The target, cytidine deaminase: MNGFELTEQKINQLVELALRARERAYVPYSHFRVGACLMSTNGTLYCGCNIENASYTPTNCAERTAVFKAVYEGERQFSAIAVASDSENFTAPCGVCRQVLAEFCDAEMPVICINRAGEYKILALGELLPLAFSKKDME

The starting nanobody (VHH): EVQLVESGGGLVQPGRSLTLSCAASGFVASLSYEGWYRQAPGKQRELVAAILRKFIIIADSVKGRFTISRDNAKNSIYLQMNSLRPEDTALYYCAARVRGRIDDYWGQGTQVTVSS

A model of the two together, with the target as the first chain:
Amino acid sequence: MNGFELTEQKINQLVELALRARERAYVPYSHFRVGACLMSTNGTLYCGCNIENASYTPTNCAERTAVFKAVYEGERQFSAIAVASDSENFTAPCGVCRQVLAEFCDAEMPVICINRAGEYKILALGELLPLAFSKKDME
Amino acid sequence: EVQLVESGGGLVQPGRSLTLSCAASGFVASLSYEGWYRQAPGKQRELVAAILRKFIIIADSVKGRFTISRDNAKNSIYLQMNSLRPEDTALYYCAARVRGRIDDYWGQGTQVTVSS
């Protein structure tokens, strides 16, 4: 039941942690910080920030950092993710990160998109994943 | 486009129950997020309860007292409000979002007043 129901208190916790994770970003090239906080179905939280690389392609996004840490710890099922950045717009995962999330996360999973002011909107992962959405429609 | 019409508000005594209804019309087949928000005088609008596909989102202040539900045949959502308290007094708004969009559609609101 708890992994099915998402309380405002839990949402606010995820938002705060994603914003704090953003502050840890390694972004000397873009100067654009992203933070994320991922919750497993057992309630454990895994935060991440973007970590850039001079050759660009090895750059690791905040969501991916969080997912890889969680998977390393044995997690396979997740109930929510919050994503924050320096953008004034509500932050959604990038295309690559959407695909990494789609590997482990239900299309129905809440994605808490945070703007620079700390306001948020919640969307389902499947609404953000054109490739994953296409696979779902074909299956 | 989507139109949302709230109903069921009114004056009730503390401890009583009230059911709010929100009927959606227009392009309703693609709604992905539907919920109830409220705004008390001088306060910011706050989330009360919402349905995101199969997930329920619920405000801490109303958990255990309020229940959100959807009737797909009627394209309507409901807010069952039990054990009402004076602090639940507010203008209650229905909101909905079309799949793949970030902007919400809003109803005009229905007043709930809880007082002796």
């Amino acid at each position: 039941m708890n992994g099915f129901e998402l309380t405002e208190q839990k949402i606010n916790q995820l938002v705060e942690l994603a914003l704090r994770a953003r502050e840890r970003a390694y972004v000397p090239y873009s100067h654009f910080r992203v933070g994320a906080c991922l919750m497993s179905t057992n309630g454990t939280l895994y935060c991440g920030c973007n970590i850039e690389n001079a050759s660009y392609t090895p750059t690791n996004c905040a969501e991916r950092t969080a997912v890889f840490k969680a998977v390393y710890e044995g997690e396979r099922q997740f109930s929510a993710i919050a994503v924050a950045s320096d953008s004034e717009n509500f932050t959604a995962p990038c295309g690559v990160c959407r695909q990494v999330l789609a590997e482990f996360c239900d299309a129905e999973m809440p994605v808490i998109c945070i703007n620079r002011a700390g306001e948020y909107k919640i969307l389902a992962l499947g609404e953000l994943l054109p490739l994953a959405f296409s696979k779902k429609d074909m299956e | 486009e989507v139109q949302l019409v709230e109903s069921g508000g009114g004056l009730v005594q503390p401890g009583r129950s009230l059911t709010l209804s929100c009927a959606a019309s227009g392009f309703v087949a693609s709604l992905s997020y539907e919920g109830w928000y409220r705004q008390a005088p001088g306060k910011q609008r706050e989330l009360v309860a919402a349905i995101l596909r199969k997930f329920i989102i619920i405000a801490d202040s109303v958990k255990g007292r309020f229940t959100i539900s959807r009737d797909n045949a009627k394209n309507s959502i409901y807010l069952q409000m039990n054990s009402l308290r004076p602090e639940d007094t507010a203008l209650y708004y229905c909101a909905a979002r079309v799949r793949g969009r970030i902007d919400d559609y809003w109803g005009q609101g229905t007043q709930v007043t809880v007082s002796s």

Numbering is sequential along each chain, with no antibody scheme. The site included the target's N-terminal stretch around Phe4 to Gln9, a patch at Glu108 and Pro110, and the strand from Lys121 to Ala124, leading to a helix bearing Gly126 and Glu127. The nanobody's CDR2 paired backbone to backbone with the N-terminal stretch and covered the patch, while CDR3 met the strand and helix. Every structure and binding outcome here was computed, and none was measured.

## Mutant 1: I58H

I58H was disfavored by the calculation relative to the starting baseline. In CDR2, Ile58 had rested against target Glu5 and Thr7 while its backbone hydrogen-bonded to Leu6 and Glu8. The mutant could not be placed reliably, but losing a β-branched residue may have weakened that strand-like pairing.

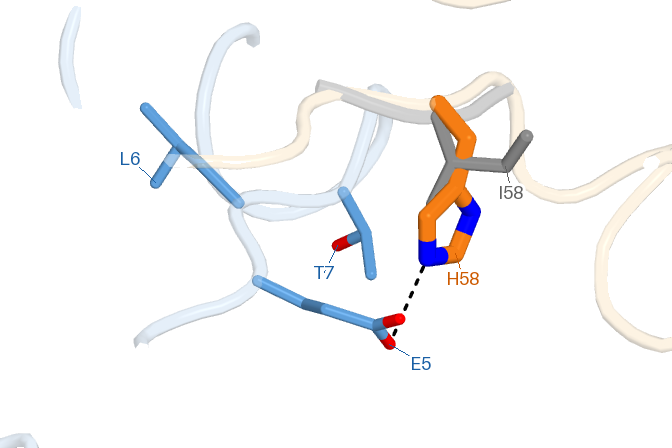
I58H beside target Glu5, Leu6 and Thr7, with the old side chain gray, the new one orange and target residues blue. Each close-up shows one of several predicted models, with close polar atoms joined by dashes; the text counts only contacts that most of the models share.

## Mutant 2: I57V

I57V was expected to hurt. Ile57 of CDR2 had only grazed target Leu6, Ile11 and Ile122, so the shorter valine may have fallen out of reach of these hydrophobic residues. No trustworthy pose emerged to confirm this.

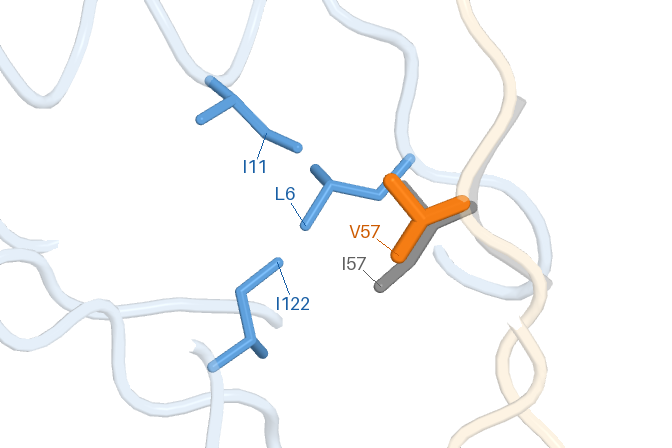
I57V near target Leu6, Ile11 and Ile122.

## Mutant 3: S32K

S32K lowered predicted affinity. Ser32 in CDR1 had sat against target Glu127 and hydrogen-bonded to it. Lysine offered a complementary charge but was perhaps too long for the space, and its placement remained uncertain.

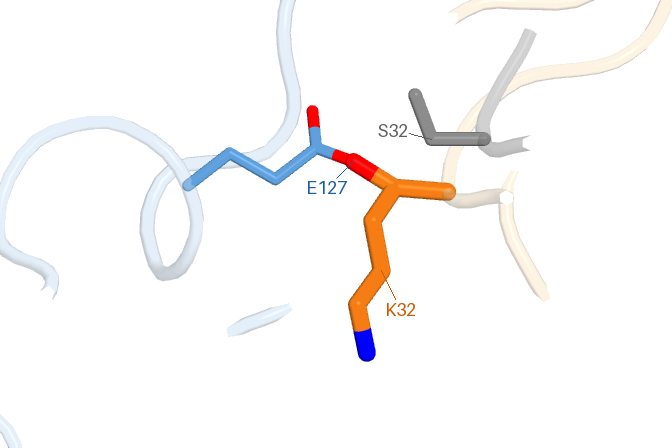
S32K beside target Glu127.

## Mutant 4: L52I

With L52I, the nanobody was less likely to bind, by the model. Leu52 of CDR2 had nestled against target Pro110, Leu123 and Ala124. Isoleucine is just as large but branches earlier, and it gave no dependable complex, suggesting that shape mattered here.

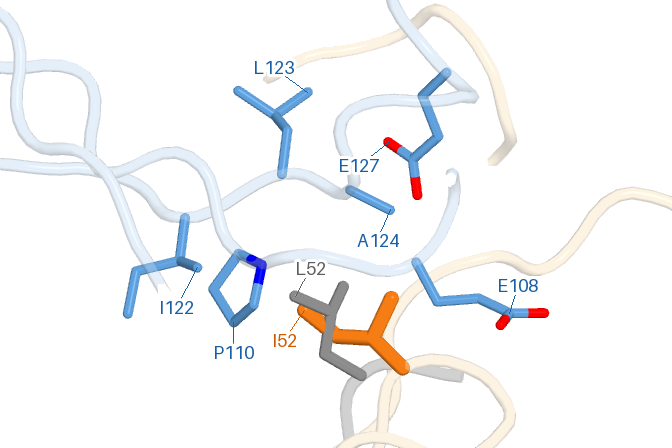
L52I among target Pro110, Ile122, Leu123 and Ala124.

## Mutant 5: R99Y

R99Y was a predicted gain and became the baseline. Arg99 in CDR3 had leaned on target Glu127 without forming a salt bridge. Tyrosine kept that contact and added a hydrogen bond to the target's Gly126 backbone, a plausible source of the gain. Nearby, binder Ile102 traded contact with target Phe90 for Leu123.

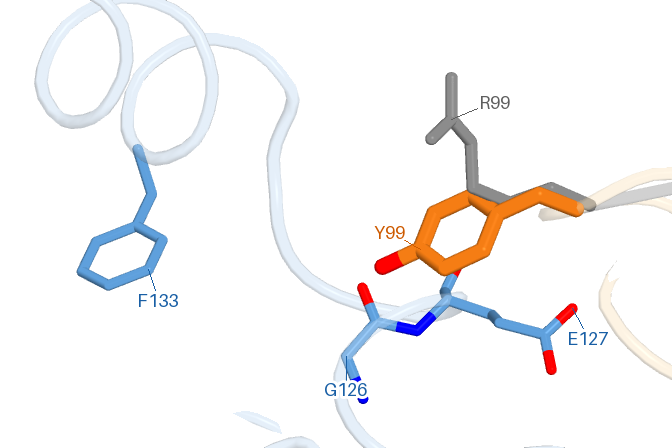
R99Y with target Gly126, Glu127 and Phe133.

## Mutant 6: I102F

I102F left predicted affinity about the same and was not kept. Phenylalanine preserved this CDR3 position's contacts with target Lys121 and Leu123 and also reached Phe90 and Cys113. Binder Arg97, however, now lay near the similarly charged target Lys121, which may have offset the extra packing.

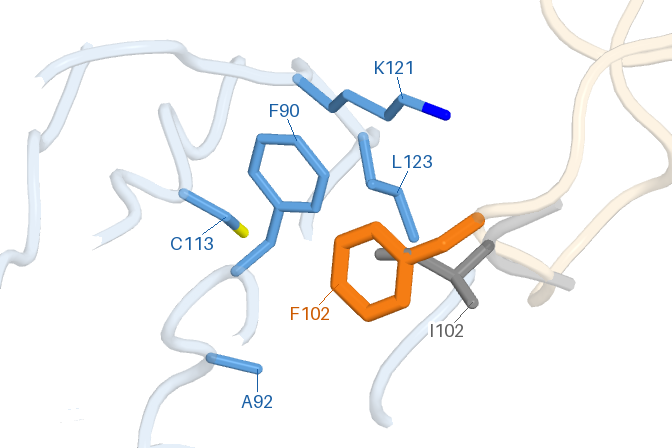
I102F among target Phe90, Cys113, Lys121 and Leu123.

## Mutant 7: K54R, F55V, I56T

K54R, F55V and I56T, all in CDR2, were together favored by the calculation and carried forward. Lys54 had touched target Phe4 and Glu108; arginine left Phe4, formed a salt bridge with Glu108 and hydrogen-bonded to the Met1 backbone. Val55 kept phenylalanine's contacts with target Phe4 and Pro110 but released Glu108. Thr56, β-branched like isoleucine, retained the backbone bonds to target Phe4 and Leu6. The smaller valine may have let arginine reach the glutamate, but no substitution was tested alone.

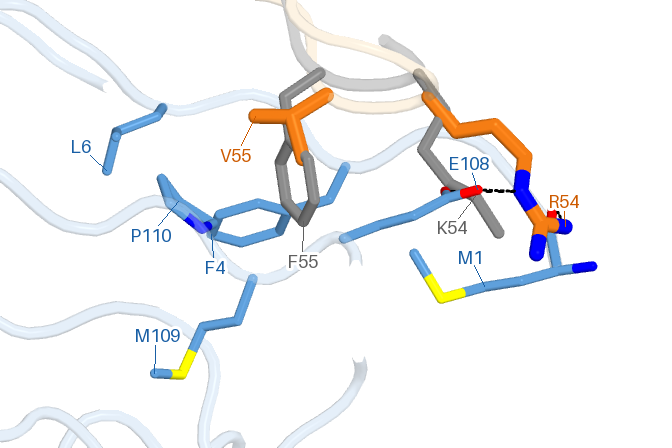
F55V and K54R near target Met1, Phe4, Glu108 and Pro110.

## Mutant 8: V55T, R97G, Y99W

V55T, R97G and Y99W brought a large predicted loss, and the binding geometry was unresolved. Threonine put a hydroxyl where valine had met the target's nonpolar Phe4 and Pro110. In CDR3, glycine removed the arginine that bonded to the target's Ile122 backbone, and tryptophan replaced the tyrosine bonded to the backbone of Gly126 and Glu127. Any of these could have been responsible.

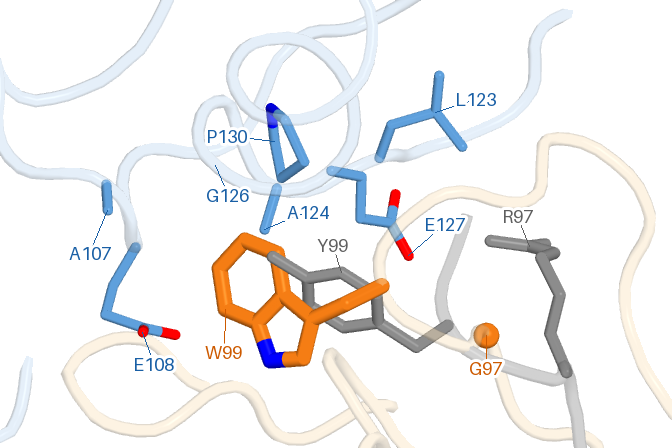
Y99W and R97G with target Leu123, Ala124, Gly126 and Glu127.

## Mutant 9: L52V, V98I, D104L

L52V, V98I and D104L were strongly disfavored by the calculation. Valine shortened a side chain lying against target Pro110 and Ile122 to Ala124, while leucine removed the CDR3 aspartate paired with target Lys121. Binder Val98 had merely brushed target Glu127. The first two changes looked the likelier culprits, though there was no reliable structure to inspect.

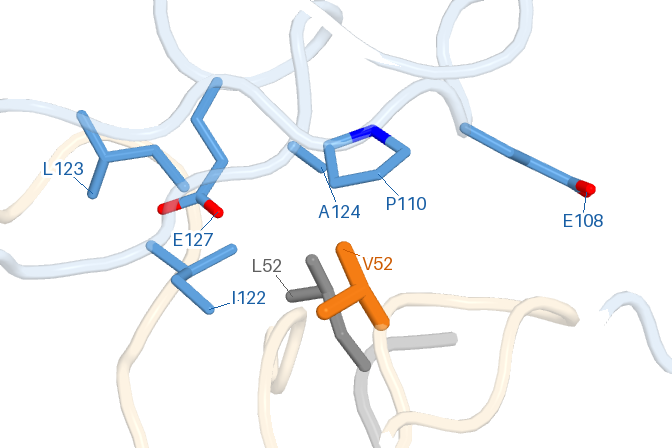
L52V near target Pro110, Ile122, Leu123 and Ala124.

## Mutant 10: S32P, Y99P, G100A

After S32P, Y99P and G100A, predicted affinity was much lower. All three original residues had hydrogen-bonded to target Glu127, Gly100 through its backbone. The model settled on no convincing arrangement. The prolines removed both hydroxyls and, together with alanine, may have restricted the loop shapes needed around that glutamate.

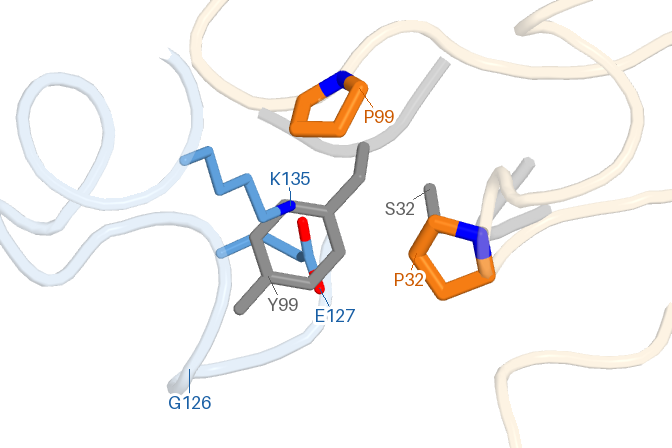
Y99P and S32P with target Gly126, Glu127 and Lys135.

## Mutant 11: R53L

R53L was expected to help and joined the baseline. Arg53 in CDR2 had lain against target Glu108, by then without a salt bridge. Leucine held that contact and added target Ala124, so a nonpolar side chain apparently suited the spot. Packing also appeared between binder Ser32, Val55 and Tyr99 and target Glu127, Met1 and Gly126, respectively.

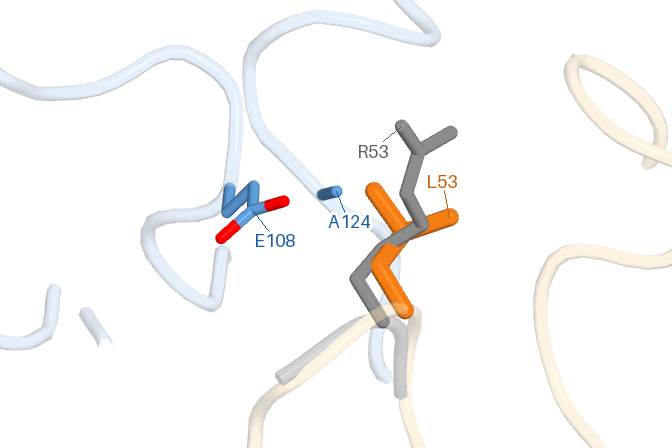
R53L beside target Glu108 and Ala124.

## Mutant 12: I58L, R97Y, R101E

I58L, R97Y and R101E made binding far less likely, by the model, and left the pose in doubt. Leucine removed the β-branching beside target Glu5 and Thr7, and tyrosine replaced the arginine bonded to target Ile122. Arg101 of CDR3 had only skimmed target Leu123 and Glu127, but a glutamate there might have repelled the latter. The individual effects could not be separated.

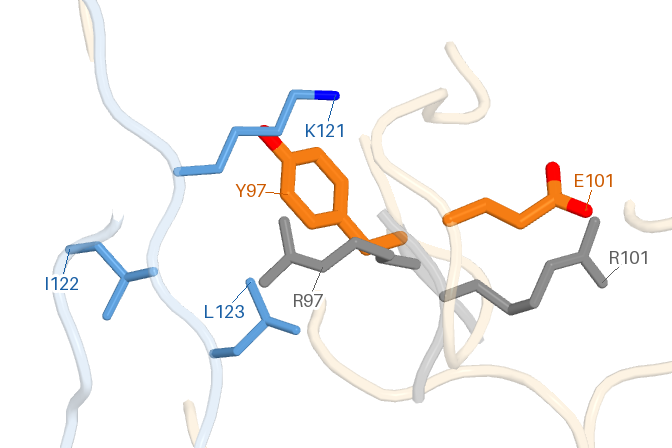
R97Y and R101E, overlaid on the earlier design's pose, near target Lys121, Ile122 and Leu123.

## Mutant 13: L52V

L52V alone was a large predicted loss. Valine still touched target Leu123 and Ala124 but no longer reached Pro110 or Ile122. Binder Ile57 picked up target Ile122, evidently without compensating. Taken with L52I, this suggested that the hydrophobic patch needed both leucine's reach and its shape.

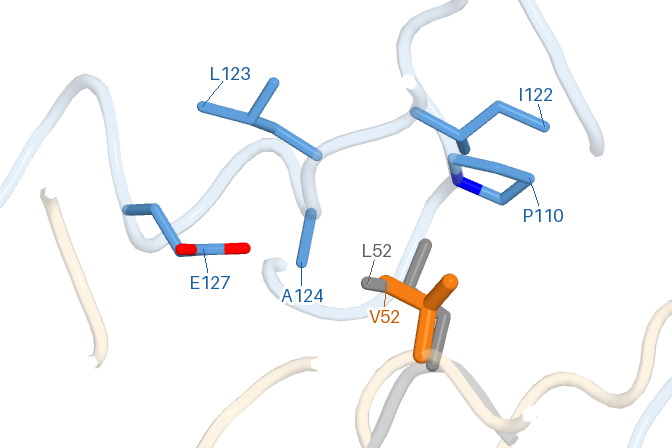
L52V among target Pro110, Ile122, Leu123 and Ala124.

## Mutant 14: D104R

D104R was expected to hurt badly. Aspartate had formed a salt bridge with target Lys121, whereas arginine put a positive charge near it, probably turning attraction into repulsion. Binder Ile102 also lost its backbone bond to that lysine. A new salt bridge from binder Arg97 to target Glu127 did not make up the difference.

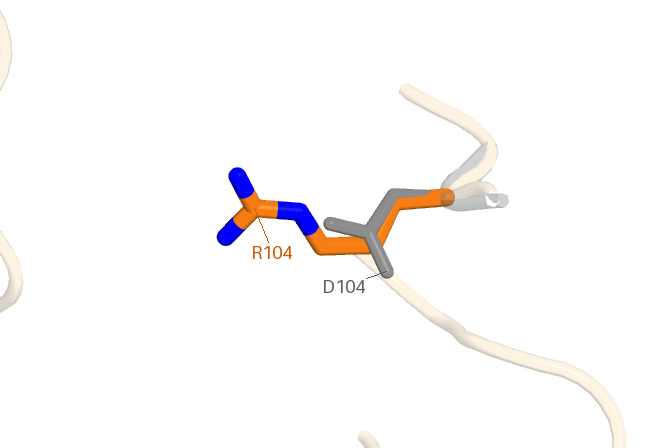
D104R, with the old binder overlaid on the new pose and no target residue close enough to draw.

## Mutant 15: Y99R

The reversion Y99R sharply lowered predicted affinity. Arginine stayed against target Glu127 but lost tyrosine's packing on Gly126 and its hydrogen bonds to the backbone of both residues. This supported the idea that fitting against the helix backbone mattered more than offering an opposite charge.

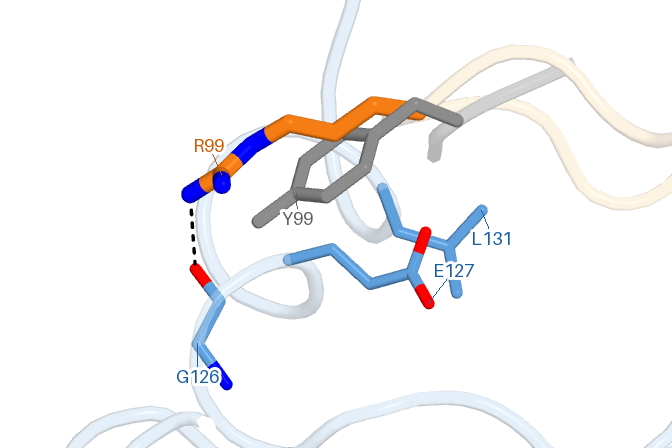
Y99R with target Gly126, Glu127 and Leu131.

## Mutant 16: I58Y, V98L, Y99R

I58Y, V98L and Y99R were heavily disfavored by the calculation. Tyr58 kept the backbone pairing and the contact with target Glu5 but lost Thr7. Leu98 made no persistent contact, and Arg99 again lacked the bonds to target Gly126 and Glu127. Since Y99R alone had been a large predicted loss, the cost of the other two was unclear.

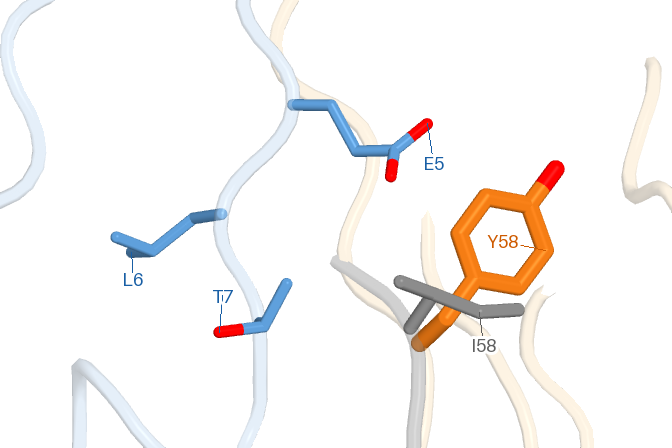
I58Y beside target Glu5, Leu6 and Thr7.

## The resulting design

The best design carried R53L, K54R, F55V, I56T and R99Y. Its predicted affinity was far higher than that of the start, although the modelled interface was only moderately confident.

Its sequence: EVQLVESGGGLVQPGRSLTLSCAASGFVASLSYEGWYRQAPGKQRELVAAILLRVTIIADSVKGRFTISRDNAKNSIYLQMNSLRPEDTALYYCAARVYGRIDDYWGQGTQVTVSS

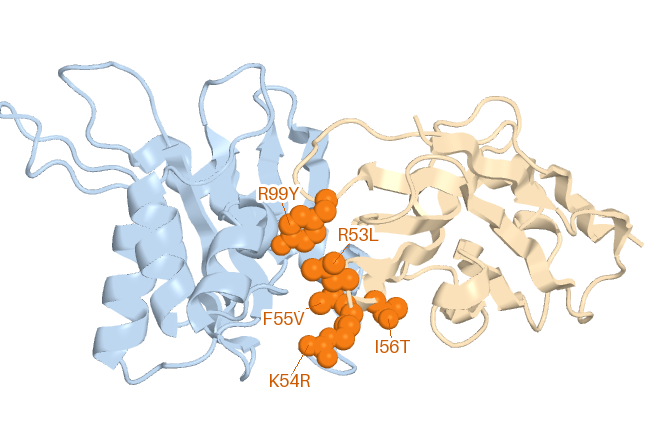
The whole final complex, with the target pale blue, the binder pale orange and side chains that differ from the start as orange spheres.

For this target, the predictions favored a CDR2 that paired with the N-terminal backbone through β-branched Thr56 and Ile58, with Ile57 retained between them. They favored nonpolar packing from binder Leu52, Leu53 and Val55 across target Phe4, Pro110 and Ile122 to Ala124, and a salt bridge from binder Arg54 to target Glu108. The substitutions at 54 to 56 were supported only as a set.

Around target Gly126 and Glu127, the preferred binder residues were a small, polar Ser32 and a hydrogen-bonding Tyr99, while target Lys121 called for an acidic partner at binder position 104. Binder Arg97 and Gly100 also supplied hydrogen bonds, though neither was changed alone, and extra bulk at 102 brought no predicted benefit. The changes to avoid, by the model, were β-branching at 52, a shorter side chain at 57, histidine at 58 and positive charge at 32, 99 or 104.